# Minibinder design against a VOC domain-containing protein

Target, a VOC domain-containing protein: MLDAPHPAELARFYAGMLGWQVVETEGEDEWAETRPAVGTNGIAFQREPDYRAPTWPDATVPQQSHLDFGVDDLEQAEAHAIALGARKTGLPDPASPAGVRDSFRVYRDPVGHPFCLVRRRAS

Starting minibinder: GFDFEIDEDGYLYIRILDAYWVVDGDKVKTVTVLLDDDGDYAVNTNIYDKKTKELINESEIMSRDELEQFIDDFLKKNPDAIEINYGIRIKIQ

Predicted starting complex, target first:
Amino acid sequence: MLDAPHPAELARFYAGMLGWQVVETEGEDEWAETRPAVGTNGIAFQREPDYRAPTWPDATVPQQSHLDFGVDDLEQAEAHAIALGARKTGLPDPASPAGVRDSFRVYRDPVGHPFCLVRRRAS
Amino acid sequence: GFDFEIDEDGYLYIRILDAYWVVDGDKVKTVTVLLDDDGDYAVNTNIYDKKTKELINESEIMSRDELEQFIDDFLKKNPDAIEINYGIRIKIQ
């Protein structure tokens, strides 16, 4: 579960990225979930009136849950996520060993939660 | 039904059979195709508005022939659409 100032709005961002549906509370925006059209698993969002965006990797406001999305085509998944409103963090540093390997990249969602796109081989 | 896997590291793995996306002004249109065990396809069309943060989601079960016609029509209307095939794997830490 992730905190958000507006749960339904954040659920719609992830739904747009995943091709999923949104289930939300009527009228009060206290809770929302995005999940596939078939199945029972989803990502839930809870309203936090005092929401503060994580400052990660600085620990002043620590990250909550951290989502890793393994993708078969990192460059296309990145372009799609950015089109939906994700922001690049520039991490890992391109000059660092992790940045040179380029096996994952870190982004922020529209409310500042960090998430990763992780390079996976297509089967 | 759809195959959802938990891999050896405890990640939820969701296989998207095929997907297409395109930017049209303030809107991001995404079509995702999941395979149904009955030989049919679960087709989701998401239209996300970057300005309003609203989402329109439409879901439909299609035969193979219906899917082929739907995708052909979609690509004619959206010639800049990008096809992607990728699995999505989710880990919550």
């Amino acid at each position: 579960m992730l905190d958000a100032p507006h749960p339904a709005e954040l659920a719609r961002f992830y739904a747009g990225m995943l091709g999923w549906q949104v289930v939300e509370t009527e009228g009060e925006d206290e809770w929302a979930e995005t999940r596939p059209a078939v199945g029972t698993n989803g990502i839930a969002f809870q309203r936090e009136p005092d929401y503060r965006a994580p400052t990660w990797p600085d620990a002043t406001v620590p990250q909550q849950s951290h989502l890793d999305f393994g993708v078969d085509d990192l460059e296309q998944a990145e372009a799609h996520a950015i089109a939906l409103g994700a922001r690049k963090t520039g991490l890992p540093d391109p000059a660092s060993p992790a940045g040179v390997r380029d096996s994952f990249r870190v982004y922020r969602d529209p409310v500042g939660h960090p998430f990763c796109l992780v390079r996976r081989r297509a089967s | 039904g759809f195959d959802f896997e938990i891999d050896e590291d405890g990640y939820l793995y969701i296989r998207i059979l095929d997907a297409y996306w395109v930017v049209d002004g303030d809107k991001v249109k995404t079509v995702t195709v999941l395979l149904d065990d009955d030989g049919d396809y679960a087709v989701n069309t998401n239209i996300y508005d970057k300005k309003t943060k609203e989402l329109i989601n439409e879901s439909e079960i299609m035969s193979r022939d219906e899917l082929e016609q739907f995708i052909d029509d979609f690509l004619k209307k959206n010639p800049d659409a990008i096809e992607i095939n990728y699995g999505i794997r989710i880990k919550i830490q």

The structures and outcomes below are all computed predictions, and none has been checked in the laboratory.

## The sheet facing the target's helices

Q: The template, meaning the best design so far, is initially the starting binder. Its L12 grazes target N41, and its N57 rests on target Q21. Is predicted binding preserved with L12K and N57H?

A: Yes, essentially preserved. H57 keeps the Q21 contact, packs on target W20 and hydrogen-bonds to its backbone, while K12 finds no steady partner. The added contacts bring no clear benefit, and the template stays.

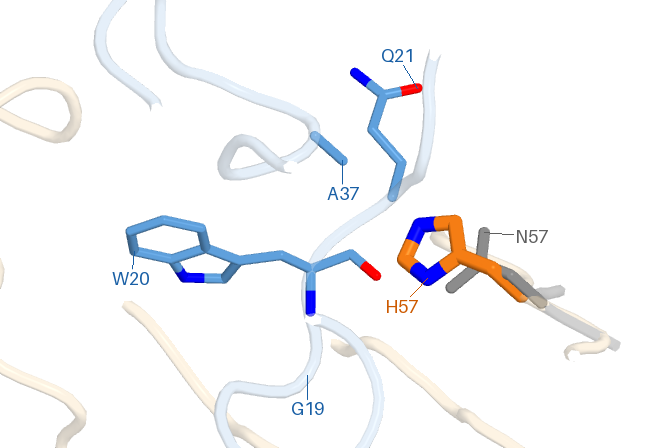
N57H near target G19, W20, Q21 and A37, with the old side chain gray, the new one orange and target residues blue. Throughout, dashed lines are the polar contacts of just the one model drawn; the discussion ignores those that don't recur across predictions.

Q: In the binder's central strands, V28 packs on target A83 and L84, and Y48 on target R12, F13 and L84. Would one anticipate a drop in predicted binding with V28L and Y48H?

A: Yes, predicted binding is weaker, so neither is kept. L28 retains valine's partners, but H48 has no lasting contact, and binder E54 loses its salt bridge to target R12. The smaller, more polar histidine probably covers this patch less well.

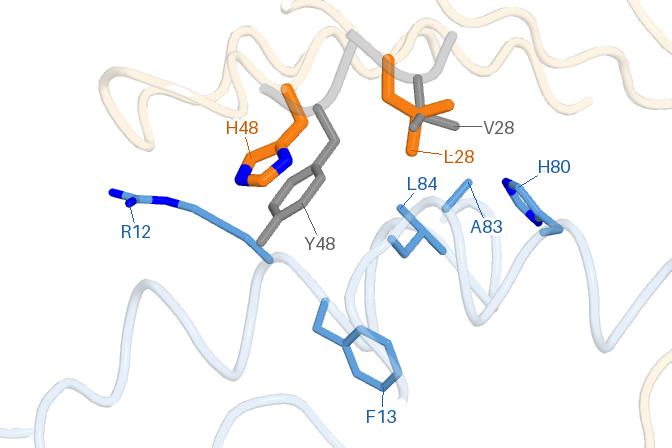
V28L and Y48H beside target R12, F13, H80, A83 and L84.

Q: Binder T32 lies against target G19, while K91, on the last strand, skims target H66, L67 and D68. Do T32V and K91Y weaken or strengthen the modelled grip?

A: Neither, and the template stands. Valine resembles threonine in shape and still sits on G19, suggesting that the hydroxyl is dispensable here. Y91 only skims the target, as lysine does.

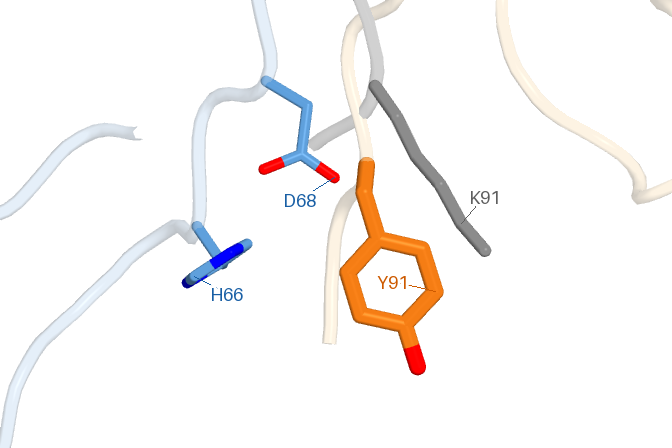
K91Y next to target H66 and D68.

Q: Binder loop residue K50 brushes target A83, and strand residue I84 packs on target Q76. Suppose someone swaps in K50P and I84M. Would that be an upgrade?

A: Yes, a predicted upgrade, and this candidate becomes the template. M84 packs on target H80, while P50 lightly touches target A83 and L84. Flexible methionine may fit the helix better, and proline may stiffen the loop, but their contributions cannot be separated.

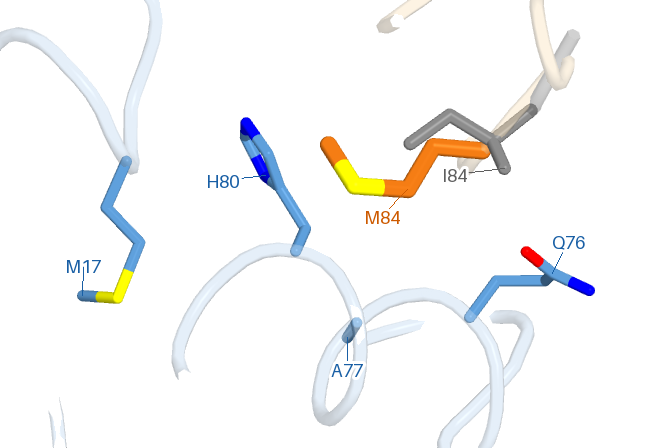
I84M with target M17, Q76, A77 and H80.

Q: In the binder's sheet, W21 covers target A79 and H80, N44 touches target G19, and Y48 lies on target R12, F13 and L84. Briefly: W21S, N44L, Y48H and binding?

A: Greatly impaired in the prediction, and the candidate is dropped. The binder shifts position: S21 scarcely reaches target A83, L44 meets target R12, and H48 moves to target G85 and the backbone of I82. Shrinking both aromatic side chains plausibly removes the surface that holds the original pose.

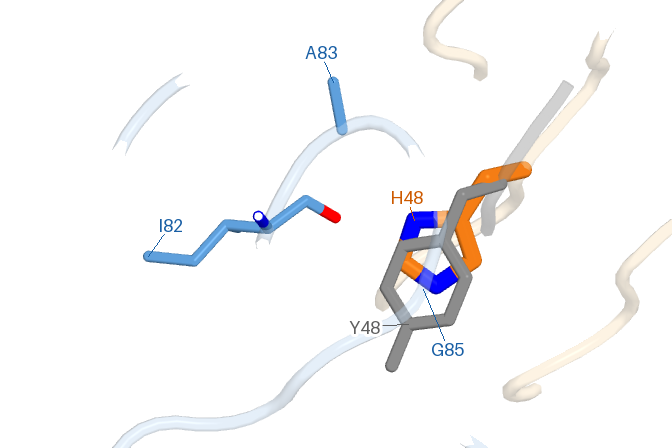
Y48H near target I82, A83 and G85, with the old binder laid onto the new pose.

## The edge strand and its neighbors

Q: At the binder's C-terminus, I92 packs on target L67, and Q93 grazes target S65, H66 and D68. Is predicted binding preserved with I92V and Q93R?

A: Yes, largely preserved, with no change of template. V92 only brushes L67 and its neighbors, and R93 forms no salt bridge with D68. A smaller hydrophobic residue seems tolerable at position 92.

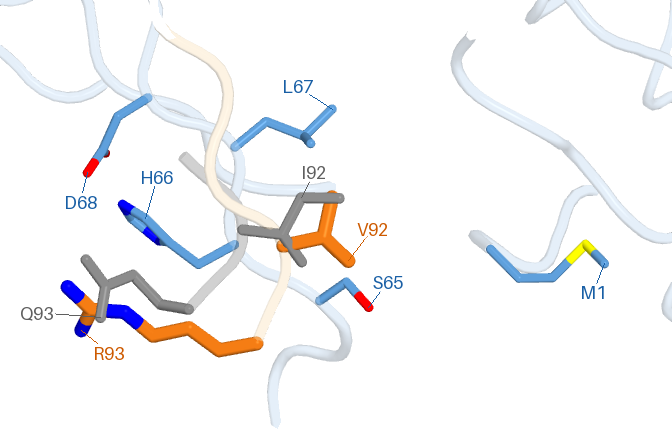
I92V and Q93R alongside target M1, S65, H66, L67 and D68.

Q: Binder P50 just reaches target A83 and L84, and binder M84 rests on target H80. Would one anticipate a drop in predicted binding with P50M and M84L?

A: Yes, a weaker grip is expected, so P50 and M84 remain. M50 packs more fully on its partners, but the leucine turns to target Q76, and binder R89 loses its backbone hydrogen bond to target G70. The result supports the P50 and M84 combination without showing which matters more.

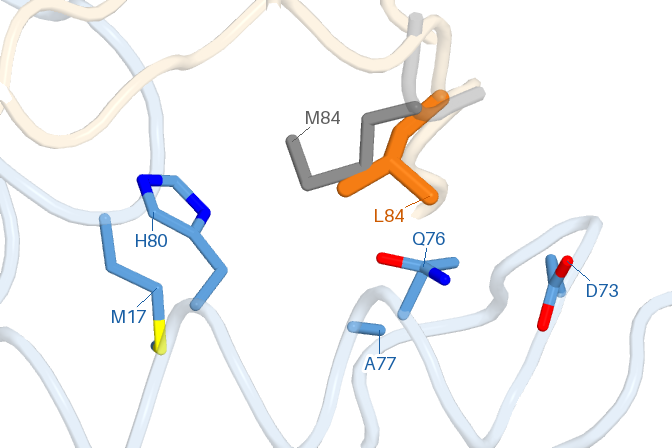
M84L among target M17, D73, Q76, A77 and H80.

Q: Binder F4, in the N-terminal loop, has no steady target contact, whereas W21 spans target A79 and H80. Do F4L and W21L weaken or strengthen the modelled grip?

A: They are predicted to weaken it sharply and are discarded. L4 reaches target N41, but L21 retains only H80, and binder T30 stops packing on that histidine. Poorer coverage of the helix could contribute, as could an effect of F4L on the binder's own fold.

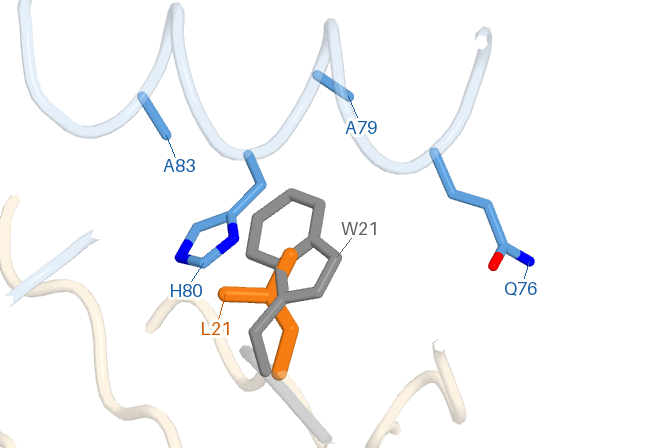
W21L facing target Q76, A79, H80 and A83.

Q: Binder S59 lies near target Q21, and I90, on the edge strand, packs on target W20 and F69. Suppose someone swaps in S59A and I90L. Would that be an upgrade?

A: No, more of a wash in the prediction, so the template holds. A59 grazes target Q21 and A37, and L90 switches to target I43. Backbone hydrogen bonds to target G70 and D68 disappear, and the contacts do not explain why this costs so little.

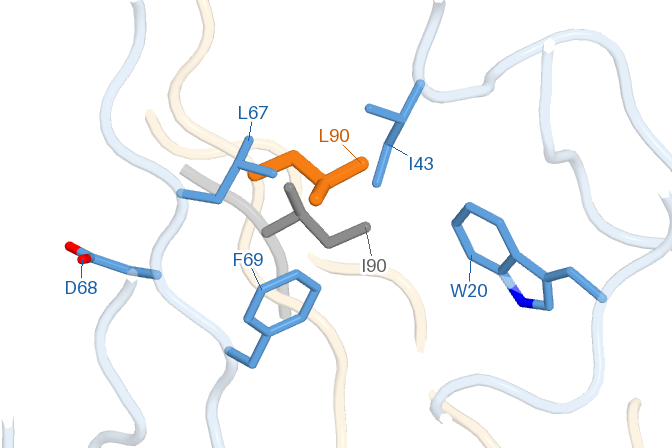
I90L among target W20, I43, L67, D68 and F69.

Q: Ahead of the edge strand, binder I82 packs on target Q76, and loop residue N85 barely meets target D72. Briefly: I82L, N85D and binding?

A: No clear predicted effect, and neither is adopted. L82 keeps the Q76 contact. D85 forms a salt bridge with target R120 but also sits against the negative D72, so attraction and repulsion may cancel.

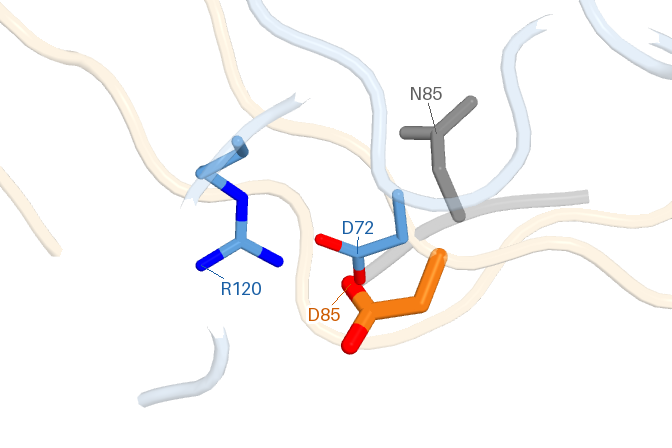
N85D with target D72 and R120.

Q: Binder L12 has no stable target contact in this template, I82 touches target Q76, and N85 skims target D72. Is predicted binding preserved with L12K, I82V and N85P?

A: Preserved and improved, making this the new template. P85 packs on target D72 and D73, V82 stays on Q76, and K12 makes no steady contact. Proline may steady the loop without bringing a negative charge to these aspartates, although the gain belongs to the whole set.

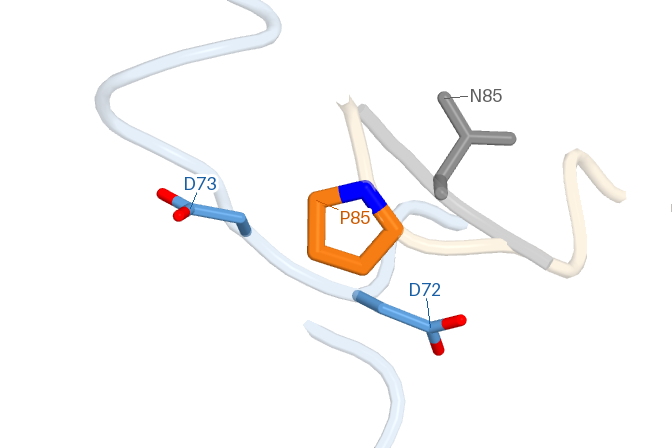
N85P beside target D72 and D73.

## The helix contacts and N-terminal loops

Q: Binder Y48 lies across target R12, F13 and L84, with P50 at the fringe of target A83 and L84. Would one anticipate a drop in predicted binding with Y48Q and P50W?

A: Yes, predicted binding is much weaker, and the template is retained. Q48 hydrogen-bonds to the backbone of target R12, while W50 packs on target L84 and bonds to the backbone of A83. However, tyrosine's packing is gone, as are the bonds from binder T30 and N46 to the backbone of target G16 and A15. The new contacts appear to be poor compensation.

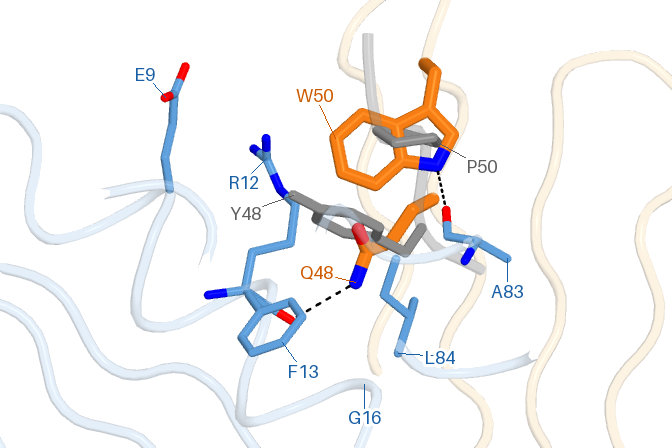
Y48Q and P50W near target E9, R12, F13, G16, A83 and L84.

Q: Binder W21 packs on target A79 and H80, and T30 hydrogen-bonds to both H80 and the backbone of target G16. Do W21N and T30S weaken or strengthen the modelled grip?

A: Neither; it is essentially unchanged, and the template stays. N21 still touches H80, while S30 merely grazes target G16 and G19. The contacts do not account for this tolerance, but it shows that the earlier losses cannot simply be blamed on removing tryptophan.

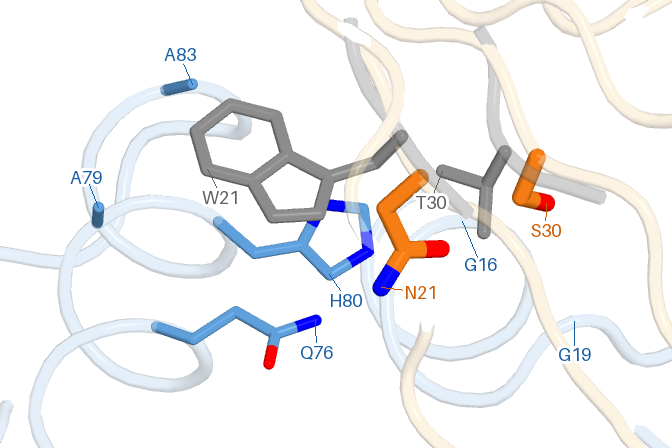
W21N and T30S facing target G16, G19, Q76, A79, H80 and A83.

Q: Near the binder's N-terminus, F2 has no consistent partner, while strand residue S59 brushes target Q21. Suppose someone swaps in F2M and S59F. Would that be an upgrade?

A: No, predicted binding is about level, so neither is carried forward. M2 packs on target V38 and F59 on target A37. These loop residues may be too exposed for extra hydrophobic contact to count for much.

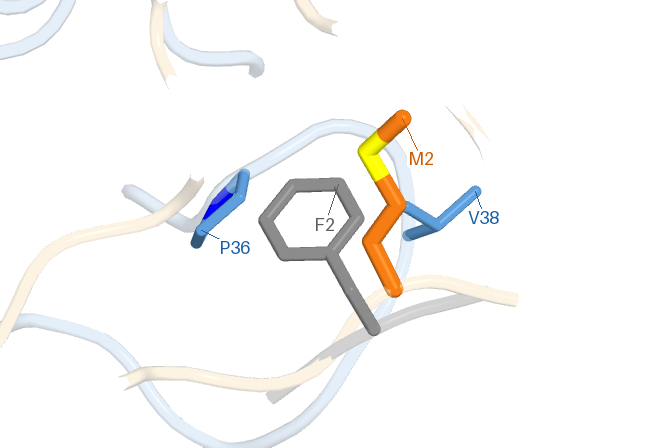
F2M next to target P36 and V38.

Q: Within one binder loop, I14 packs on target W20 and P36, and I16 lightly touches target L18. Briefly: I14Y, I16S and binding?

A: Predicted binding improves, and this candidate takes over as template. Y14 packs on target P36 and T40, S16 has no steady contact, and binder T32 gains a hydrogen bond to the backbone of target G19. Tyrosine's ring may suit the proline and its partly polar surroundings, while serine removes a little-used hydrophobic group. Either could contribute.

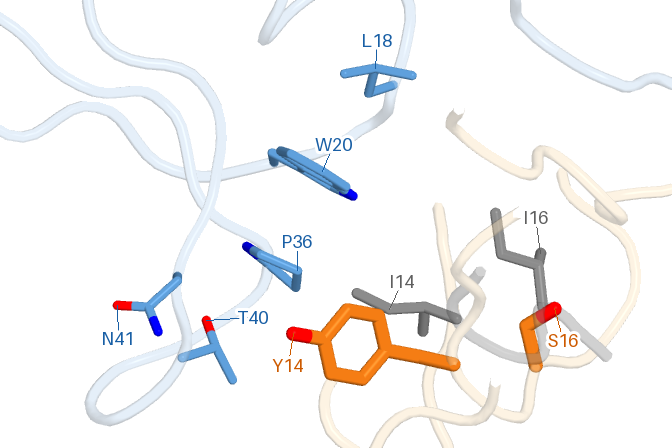
I14Y and I16S with target L18, W20, P36, T40 and N41.

## The C-terminus and surrounding contacts

Q: Binder L55 packs on target R12, and Y86 has no firm partner. Q93 now hydrogen-bonds to target D68 and pairs backbones with target H66. Is predicted binding preserved with L55M, Y86F and Q93R?

A: No, it is reduced, and the candidate is set aside. R93 forms a salt bridge with D68, M55 adds target A15, and F86 grazes target R120. Meanwhile, binder Y48 loses target F13 and T32 loses its bond to target G19, which may outweigh the additions.

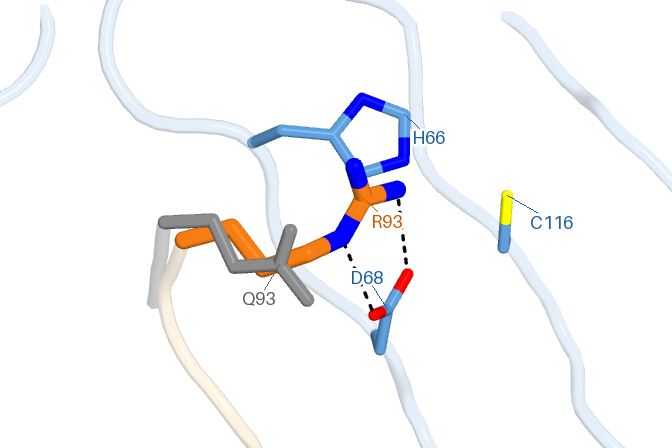
Q93R near target H66, D68 and C116.

Q: Binder D40 makes no steady target contact, and I92 packs on target L67. Would one anticipate a drop in predicted binding with D40N and I92K?

A: Yes, the computed grip is weaker, leaving the template in place. Neither new residue holds a target contact, and binder Y11 comes off target D68 and G70. Charged lysine probably suits L67 poorly, whereas valine seems tolerated, though D40N may share the blame.

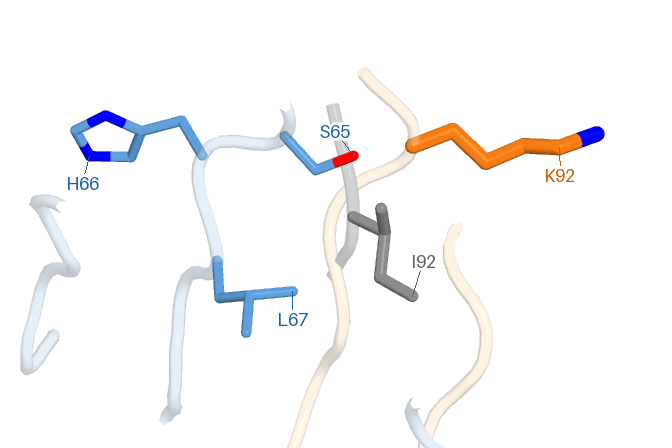
I92K alongside target S65, H66 and L67.

Q: Binder D9 forms a salt bridge with target R121, Y48 packs on target R12, F13 and L84, and Q93 bonds to target H66 and D68. Do D9F, Y48F and Q93A weaken or strengthen the modelled grip?

A: They are predicted to weaken it and are not kept. F48 maintains tyrosine's packing, but F9 and A93 lose their predecessors' contacts. Those missing polar interactions are the likelier cause, although a role for tyrosine's hydroxyl cannot be excluded.

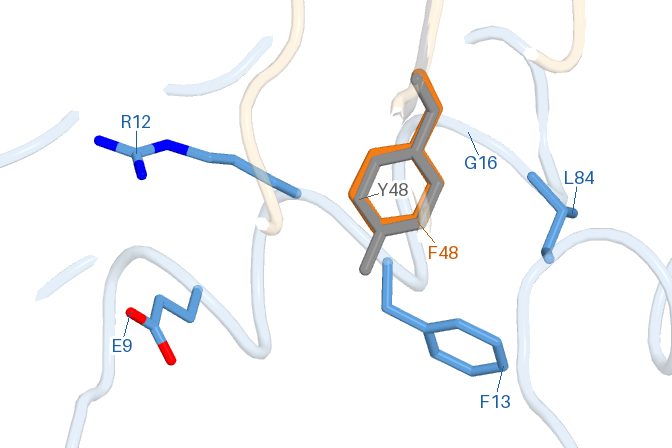
Y48F against target E9, R12, F13, G16 and L84.

## What the target asks of a binder

The best design carries L12K, I14Y, I16S, K50P, I82V, I84M and N85P. Its modelled interface is confident, and its predicted binding is far better than that of the starting design.

Final sequence: GFDFEIDEDGYKYYRSLDAYWVVDGDKVKTVTVLLDDDGDYAVNTNIYDPKTKELINESEIMSRDELEQFIDDFLKKNPDAVEMPYGIRIKIQ

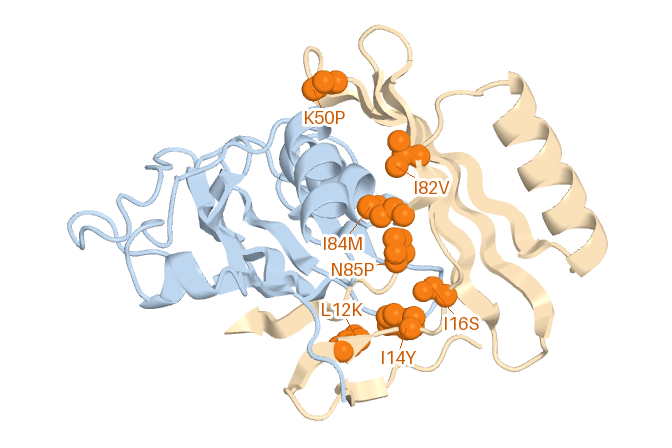
The final complex, with the target pale blue, the binder pale orange and side chains that differ from the start as orange spheres.

The predictions favor an aromatic ring at binder position 48, covering target R12, F13 and L84; every candidate with histidine or glutamine there fares worse. Nearby, binder V28, W21 and T30 meet the target helix bearing H80, although the N21 and S30 pair is tolerated. Polar N44 and N46 hydrogen-bond to the target's backbone around G19 and W20.

Along the binder's edge strand, the models favor backbone pairing with target H66, D68 and G70, supported by hydrophobic residues at binder positions 88, 90 and 92 facing target L18, W20, F69 and L67. An acidic residue at binder position 9 complements target R121, and glutamine at 93 suits target D68.

The predicted gains come in groups: binder P50 with M84, P85 with V82 and K12, and Y14 with S16. The predictions argue against a small or strongly polar side chain at 48, lysine at 92, and stripping the polar contacts at 9 and 93 together. They give little reward for added hydrophobic contact at target A37 and V38, or for a salt bridge that also brings like charges together.